Binder side chains at the surface of photoactive yellow protein

The surface of bacterial photoactive yellow protein that this binder covers is a mixture of helix, strand and loop, with hydrophobic side chains lying among polar and positively charged ones. The binder is a largely helical miniprotein of 89 residues. Every structure and outcome described here comes from a model's prediction, and none from an experiment.

Target sequence: MTFVSAQFLSQIPSVDRGAADAQPYGVVQVDDQGVIKLYNKWESEMAGVPISTAEGSNFFTQVAACTNNRLVFGKFKDGVARNDLDTEFNYTFTYKMKPTNVRIRLLRHSPSGSNWVFVNMRTA

Starting binder sequence: MSKKEKELKKEIIEIFEEMLELFKDPKFSEKYEEYFEKAPNEPVPYPAEEIKFILKKIRSGKSFKELGWDLEEVLKNVKNMKKIFDKLK

Backbone model:
Amino acid sequence: MTFVSAQFLSQIPSVDRGAADAQPYGVVQVDDQGVIKLYNKWESEMAGVPISTAEGSNFFTQVAACTNNRLVFGKFKDGVARNDLDTEFNYTFTYKMKPTNVRIRLLRHSPSGSNWVFVNMRTA
Amino acid sequence: MSKKEKELKKEIIEIFEEMLELFKDPKFSEKYEEYFEKAPNEPVPYPAEEIKFILKKIRSGKSFKELGWDLEEVLKNVKNMKKIFDKLK
Repeated sequence: MTFVSAQFLSQIPSVDRGAADAQPYGVVQVDDQGVIKLYNKWESEMAGVPISTAEGSNFFTQVAACTNNRLVFGKFKDGVARNDLDTEFNYTFTYKMKPTNVRIRLLRHSPSGSNWVFVNMRTA
Repeated sequence: MSKKEKELKKEIIEIFEEMLELFKDPKFSEKYEEYFEKAPNEPVPYPAEEIKFILKKIRSGKSFKELGWDLEEVLKNVKNMKKIFDKLK
């Protein structure tokens, strides 16, 4: 099982900012186009992007442009189109122009249609 | 902007422009995607859309300090990624 607990996942789509900020990893909710609805404290601190700047912006094309390719944004779009997305993989973010090894999980909660990006630090 | 900062900034721009040029070849784009689809443990190179976004920020007139970037660290990291791009040519 991954770094996102089954208990946390059971709260989707009802996760609010408080629940998201309690997690020791990045929690980002996006709409079907990738526009951020919820951007937690952990991800904001890792990215160096204020929450007020991030929410309302596109995660894949604006906040985390390093994911604007078929490897991440493409997987997200395909998953939304199929209403079926739960994939986890290693990736490297370039926030602040610094490569950072992460574990990313893309999840669509099919009953609600809510979309989530989870990000955790990955030791080498 | 200091003379040193201008020189390093110019070098960073040149490297990013060289990397972006490679994406004009559809075969390079295919090799890029195939290489990184396997989720290698190496740092992921900059996709074309990110490079465009970065160049826009650099050319906006904001200093690297205003962007929150360490100029010499940025240059080091970009050079390392360019080596990966050159392998994929």

At the outset, the binder's second helix lies against target Arg70 and Leu71. The following loop and the third helix cover target Ala65, Cys66, Asn68, Tyr91 and Thr94, while several parts of the binder meet the target loop from Lys96 to Pro99. Each design is made from the running best and compared with it.

The first design combines P43Y, in the loop after the second helix, with F53Y, in the third helix. Binder Pro43 only grazes target Thr92, as Phe53 does target Gln62 and Ala65. The pair is inferior by the score and is dropped. The binder can no longer be placed reliably on the target, so no new contacts can be described, and neither tyrosine can be blamed alone.

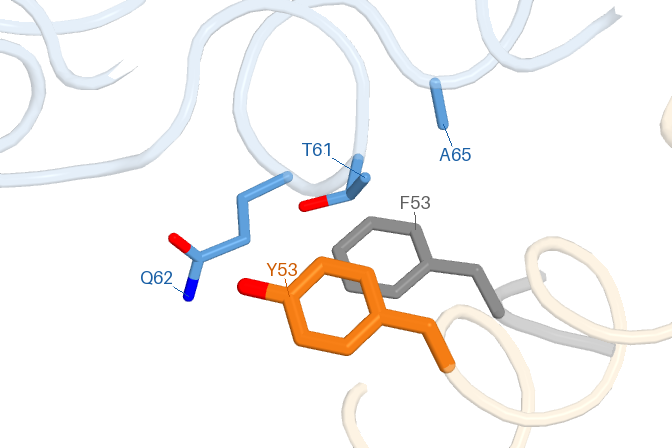
The F53Y edit beside target Thr61, Gln62 and Ala65, with the old side chain in gray, the new one in orange and target residues in blue. Here and below, any dashes link polar atoms that lie close in one sampled model; a bond that most other predictions lack is treated as absent in the text.

W69H changes a tryptophan in the loop before the binder's fourth helix, where it rests against target Lys96 and Met97. This design is expected to be a weaker binder, and Trp69 stays. Its position on the target is uncertain, but histidine is smaller and more polar, and plausibly cannot replace the broad surface that tryptophan offers these two long side chains.

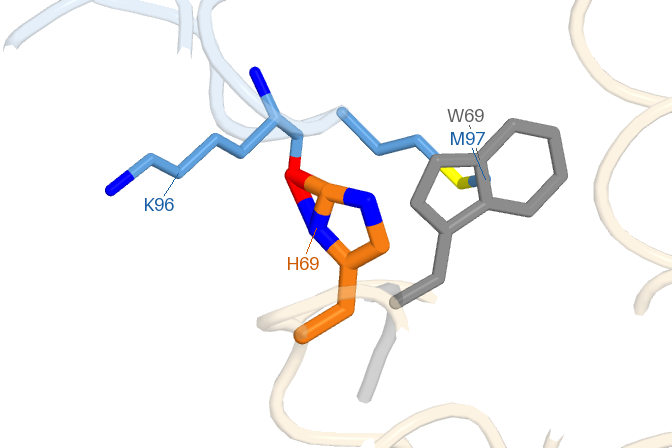
The W69H edit with target Lys96 and Met97.

P43T alone replaces the loop proline that brushes target Thr92. The result is superior by the score and becomes the running best. Binder Thr43 touches the same residue just as lightly, so the contacts do not explain the gain. Releasing proline's constraint on the backbone may let the loop settle more comfortably.

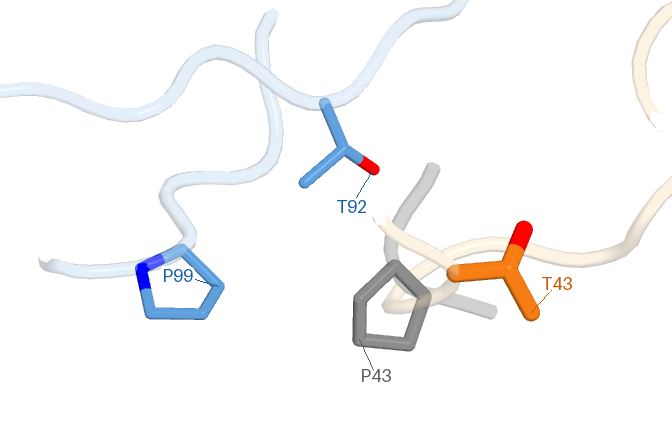
The P43T edit with target Thr92 and Pro99.

In the binder's first helix, F16M replaces a phenylalanine that presses on target Met97. A far weaker binder is expected, and the edit is discarded. Met16 makes no lasting contact with the target, and a new hydrogen bond from the backbone of binder Pro40 to target Thr92 does not compensate. Aromatic rings pack well against methionine, and a flexible chain probably makes a poorer wall beside it.

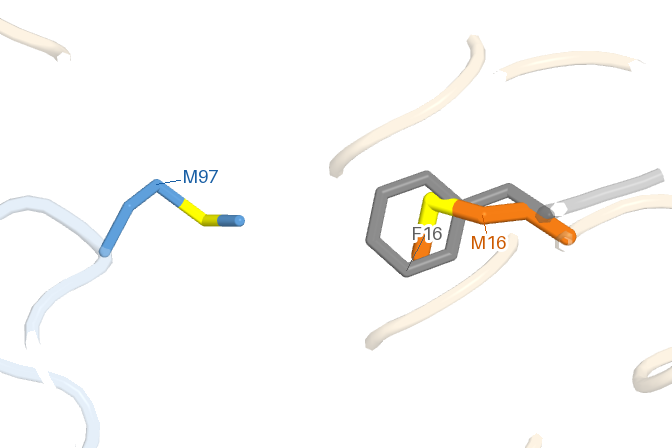
The F16M edit with target Met97.

The next design pairs T43I with F53Q, at binder positions that lightly touch target Thr92 and target Gln62 and Ala65, respectively. By the score it is inferior, and the running best stands. Ile43 still only skims Thr92, while Gln53 forms a hydrogen bond to the backbone of target Thr61. Elsewhere, binder Asn41 loses its bond to target Arg122, and binder Pro47 leaves target Asn69. These losses suggest a shifted loop, though either edit could be responsible.

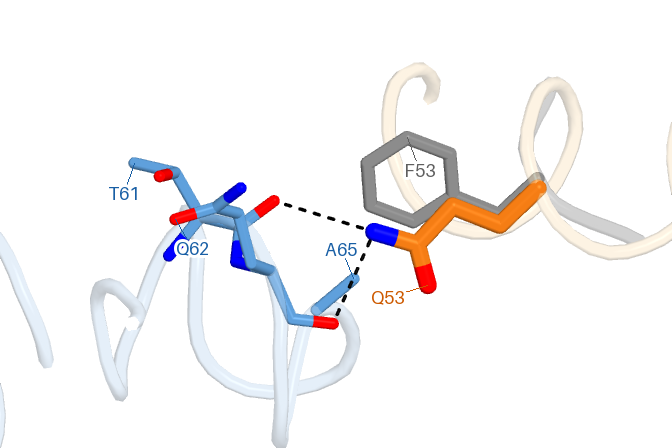
The F53Q edit with target Thr61, Gln62 and Ala65.

F53Q is then combined with N41D. Binder Asn41, in the loop, lies against target Asn101 and bonds to target Arg122, while Phe53 has only its faint contacts. This design is expected to be a stronger binder, and both edits are carried forward. Asp41 forms a salt bridge with Arg122 and both packs against and hydrogen-bonds to target Asn90, and Gln53 bonds to the backbone of target Gln62. Binder Glu37 gains a salt bridge with target Arg70 and binder Asn77 a bond to the backbone of target Met97, although binder Glu49 loosens from target Asn68. A carboxylate is a natural partner for arginine, and glutamine's amide suits exposed backbone, but neither edit is tested alone, so the credit belongs to the pair.

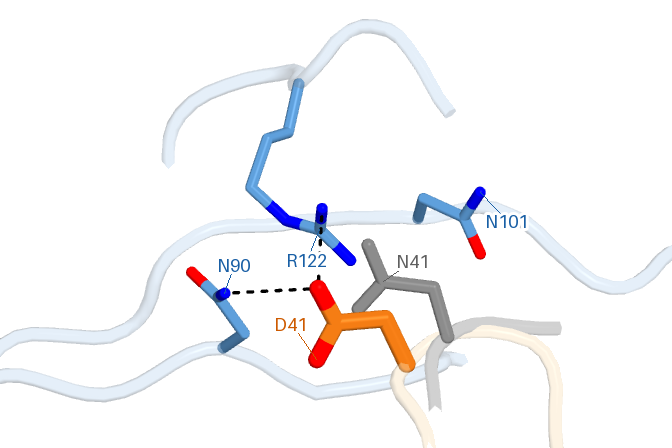
The N41D edit with target Asn90, Asn101 and Arg122.

E33K reverses a charge in the second helix, where binder Glu33 lies along target Arg70 and bonds to its backbone. The design is about level by the score, and Glu33 is retained. Lys33 still packs against the arginine despite their like charges. Binder Glu37 now packs there too, while binder Pro40 gains contact with target Tyr91 and a backbone bond with target Thr92. These additions may offset the repulsion, or a long side chain may matter more here than its charge.

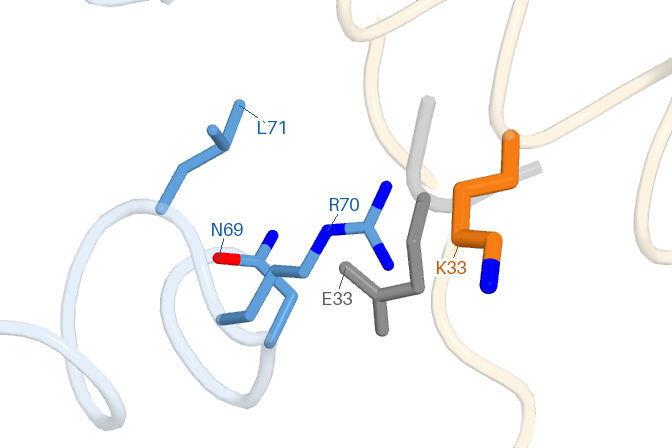
The E33K edit with target Asn69, Arg70 and Leu71.

One position along, E34D shortens a binder glutamate that scarcely reaches target Arg70. It proves superior by the score and joins the running best. Asp34 forms a salt bridge with the arginine. Since the charge is unchanged, the benefit is probably geometric, with the shorter side chain holding its carboxylate in a better place.

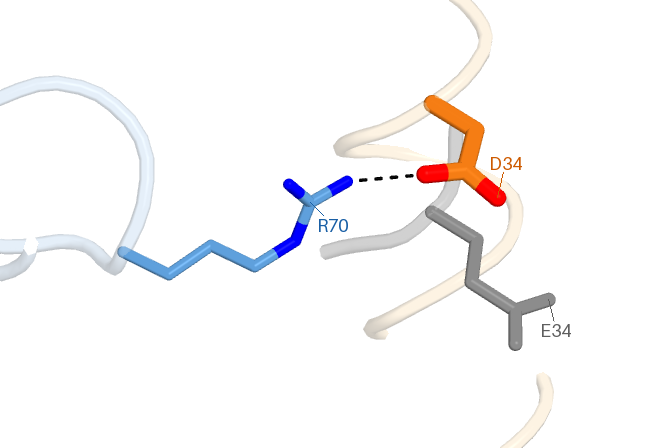
The E34D edit with target Arg70.

E50Y alters the third helix, where binder Glu50 sits against target Ala65 and Cys66 and hydrogen-bonds to target Thr94. The prediction is for a weaker binder, so the glutamate remains. Tyr50 keeps all these partners and adds packing on Thr94. However, binder Tyr46 loses target Thr94 and Met97, and binder Gln53 loses the backbone bond that in the running best goes to target Thr61. The ring seems to find room at its neighbours' expense.

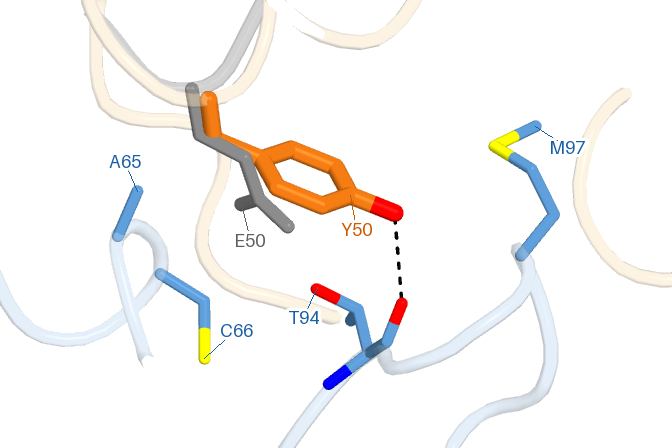
The E50Y edit with target Ala65, Cys66, Thr94 and Met97.

With E33S, serine replaces binder Glu33, which at this stage both packs against target Arg70 and forms a salt bridge with it. The design is inferior by the score and is set aside. Ser33 hardly meets the arginine, binder Glu30 takes up a salt bridge with it, and binder Tyr46 slips off target Met97. Lysine's tolerance here, albeit before E34D, suggests that lost reach and packing matter more than lost charge.

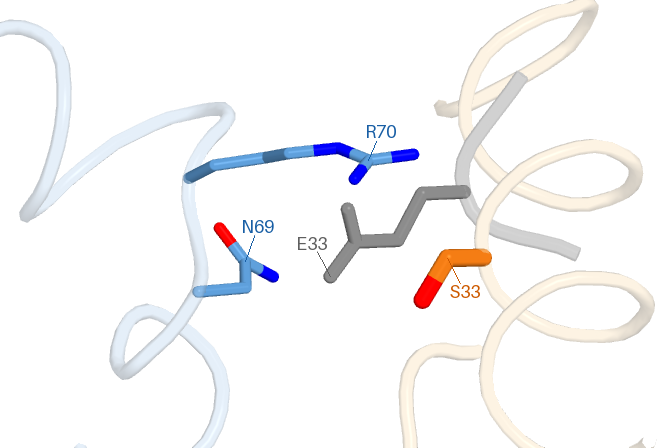
The E33S edit with target Asn69 and Arg70.

E49G removes a side chain from the binder's third helix that now makes only glancing contact with target Asn68. Expected binding is essentially unchanged, and the edit is not adopted. Gly49 has no persistent target contact, which suggests that the glutamate contributes little to the interface.

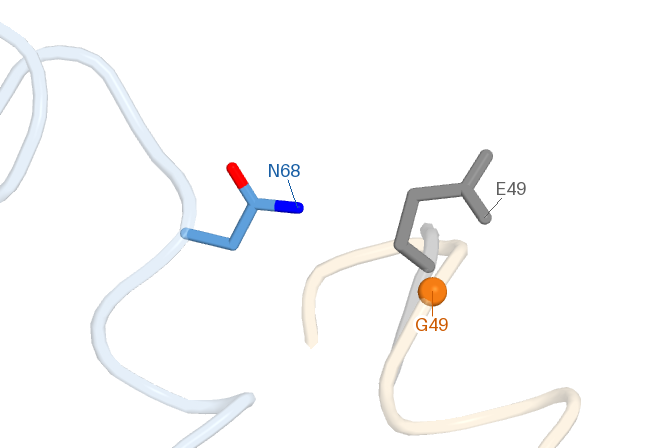
The E49G edit with target Asn68.

M19L changes a residue of the binder's first helix that has no regular partner on the target. By the score there is little to choose between the two, and Met19 stays. Leu19 is equally uninvolved, and one hydrophobic side chain presumably stands in for another of similar size.

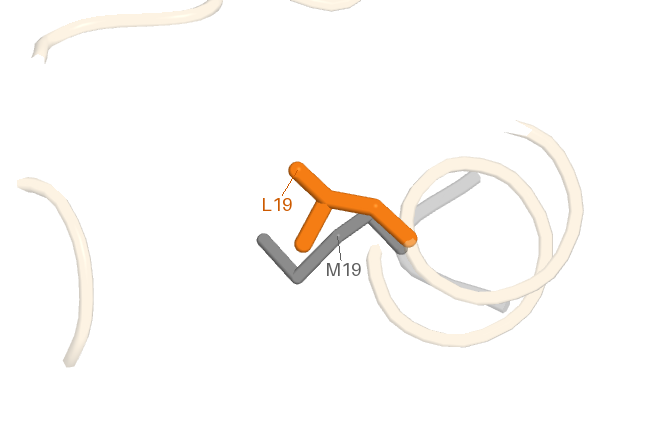
The M19L edit, with no target residue near enough to be drawn.

P47W replaces the binder's loop proline that nestles against target Cys66 and Asn68. This design is expected to be a much weaker binder and is rejected. Yet Trp47 packs against target Cys66, Asn69 and Leu71, and bonds to target Tyr91 and the Cys66 backbone. Binder Pro45 moves from Tyr91 to target Thr92, and binder Glu33 and Glu49 gain contacts as well. The richer interface does not explain the outcome; accommodating so large a ring may strain the loop.

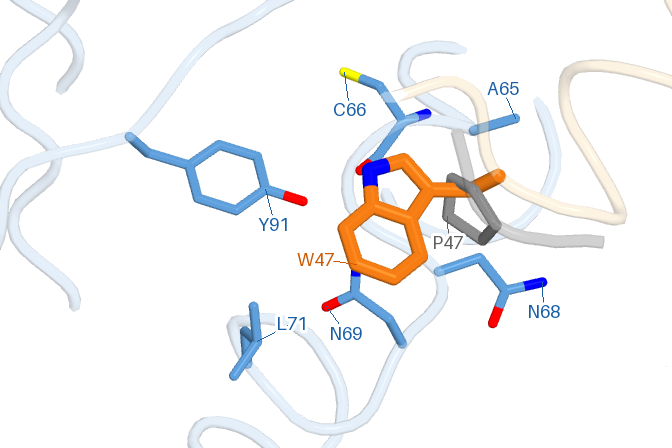
The P47W edit with target Ala65, Cys66, Asn68, Asn69, Leu71 and Tyr91.

P47Q puts glutamine in place of the same proline against target Cys66 and Asn68. It is far inferior by the score, and Pro47 is kept. Gln47 merely brushes those residues and target Ala65, binder Tyr46 loses target Met97, and binder Gln53 loses its bond to target Thr61. That two such different replacements fare badly points to a need for proline's compact shape or its hold on the backbone.

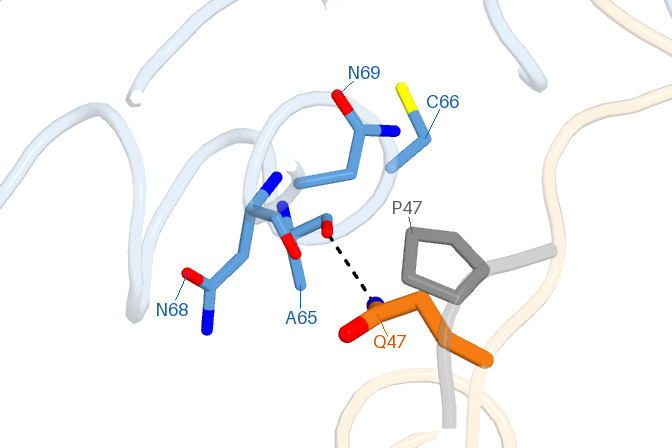
The P47Q edit with target Ala65, Cys66, Asn68 and Asn69.

In the fourth helix, V74A trims a binder valine that touches target Met97. The expected result is a much weaker binder, and Val74 remains. Ala74 still meets the methionine, but binder Phe36 loses its packing on target Leu71, Tyr91 and Thr92. New contacts from binder Tyr32, Glu33 and Asp41, to target Asn69, Arg70 and Asn101 respectively, do not make up the difference. Valine's bulk may help set how the whole binder sits, so that its removal is felt at a distance.

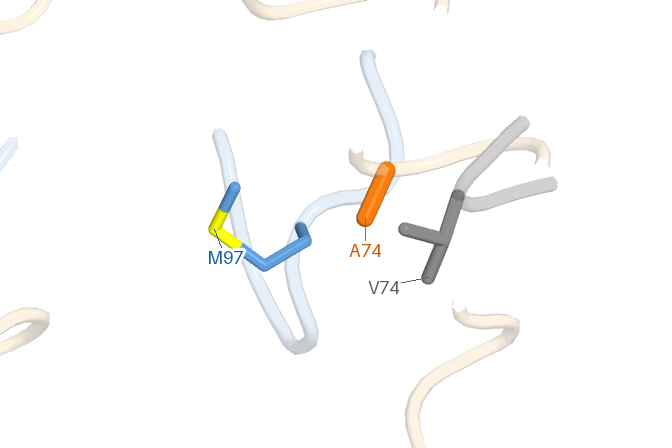
The V74A edit with target Met97.

D41E lengthens the binder's loop aspartate, whose contact in the running best is the salt bridge with target Arg122. The design is expected to bind about equally well, and Asp41 is left in place. Glu41 keeps the bridge, packs against the arginine and bonds to target Asn90, while binder Tyr46 loses target Met97. Either acid appears to serve, with the gains and the loss perhaps cancelling.

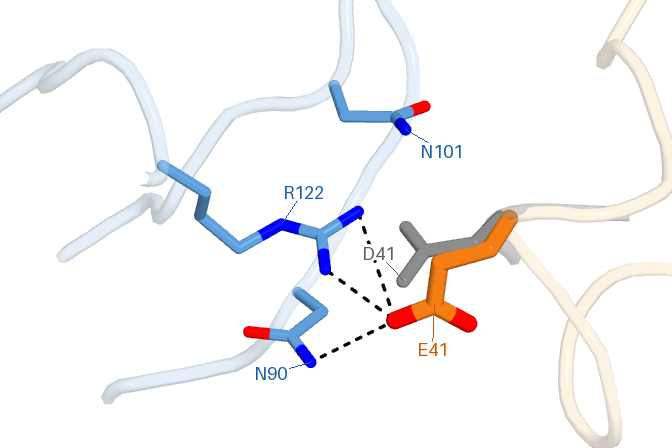
The D41E edit with target Asn90, Asn101 and Arg122.

The best design overall carries E34D, N41D, P43T and F53Q. It is far superior to the start by the score, and its interface is predicted with confidence.

Final binder sequence: MSKKEKELKKEIIEIFEEMLELFKDPKFSEKYEDYFEKAPDETVPYPAEEIKQILKKIRSGKSFKELGWDLEEVLKNVKNMKKIFDKLK

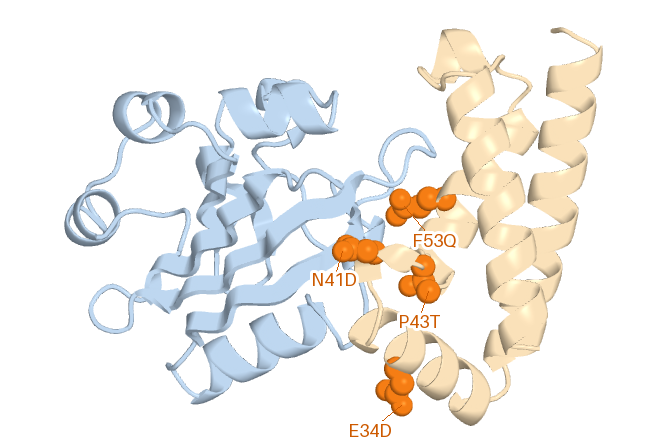
The whole final complex, with the target in pale blue, the binder in pale orange and the side chains that differ from the start as orange spheres.

The predictions favor a binder that surrounds target Met97 with hydrophobic side chains, here Ile12, Phe16, Tyr46, Ile54, Trp69 and Val74. The aromatic residues at 16 and 69 and the branched valine at 74 each outperform the smaller replacement tried. Over target Cys66, they favor proline at binder position 47 and glutamate at 50, the latter bonded to target Thr94, while binder Phe36 covers target Leu71, Tyr91 and Thr92.

Around this packing, the favored binder meets the target's arginines with acids: Asp34 and Glu37 at Arg70, supported by a long side chain at 33, and aspartate or glutamate at 41 for Arg122. Threonine is preferred to proline at binder position 43, and Gln53 reaches the target backbone, though its separate value is unknown. Binder positions 19 and 49 tolerate the edits tried. The predictions argue against thinning the enclosure of target Met97, replacing binder Pro47 or putting a bulky ring at 50, even where the new side chain makes more contacts than the old.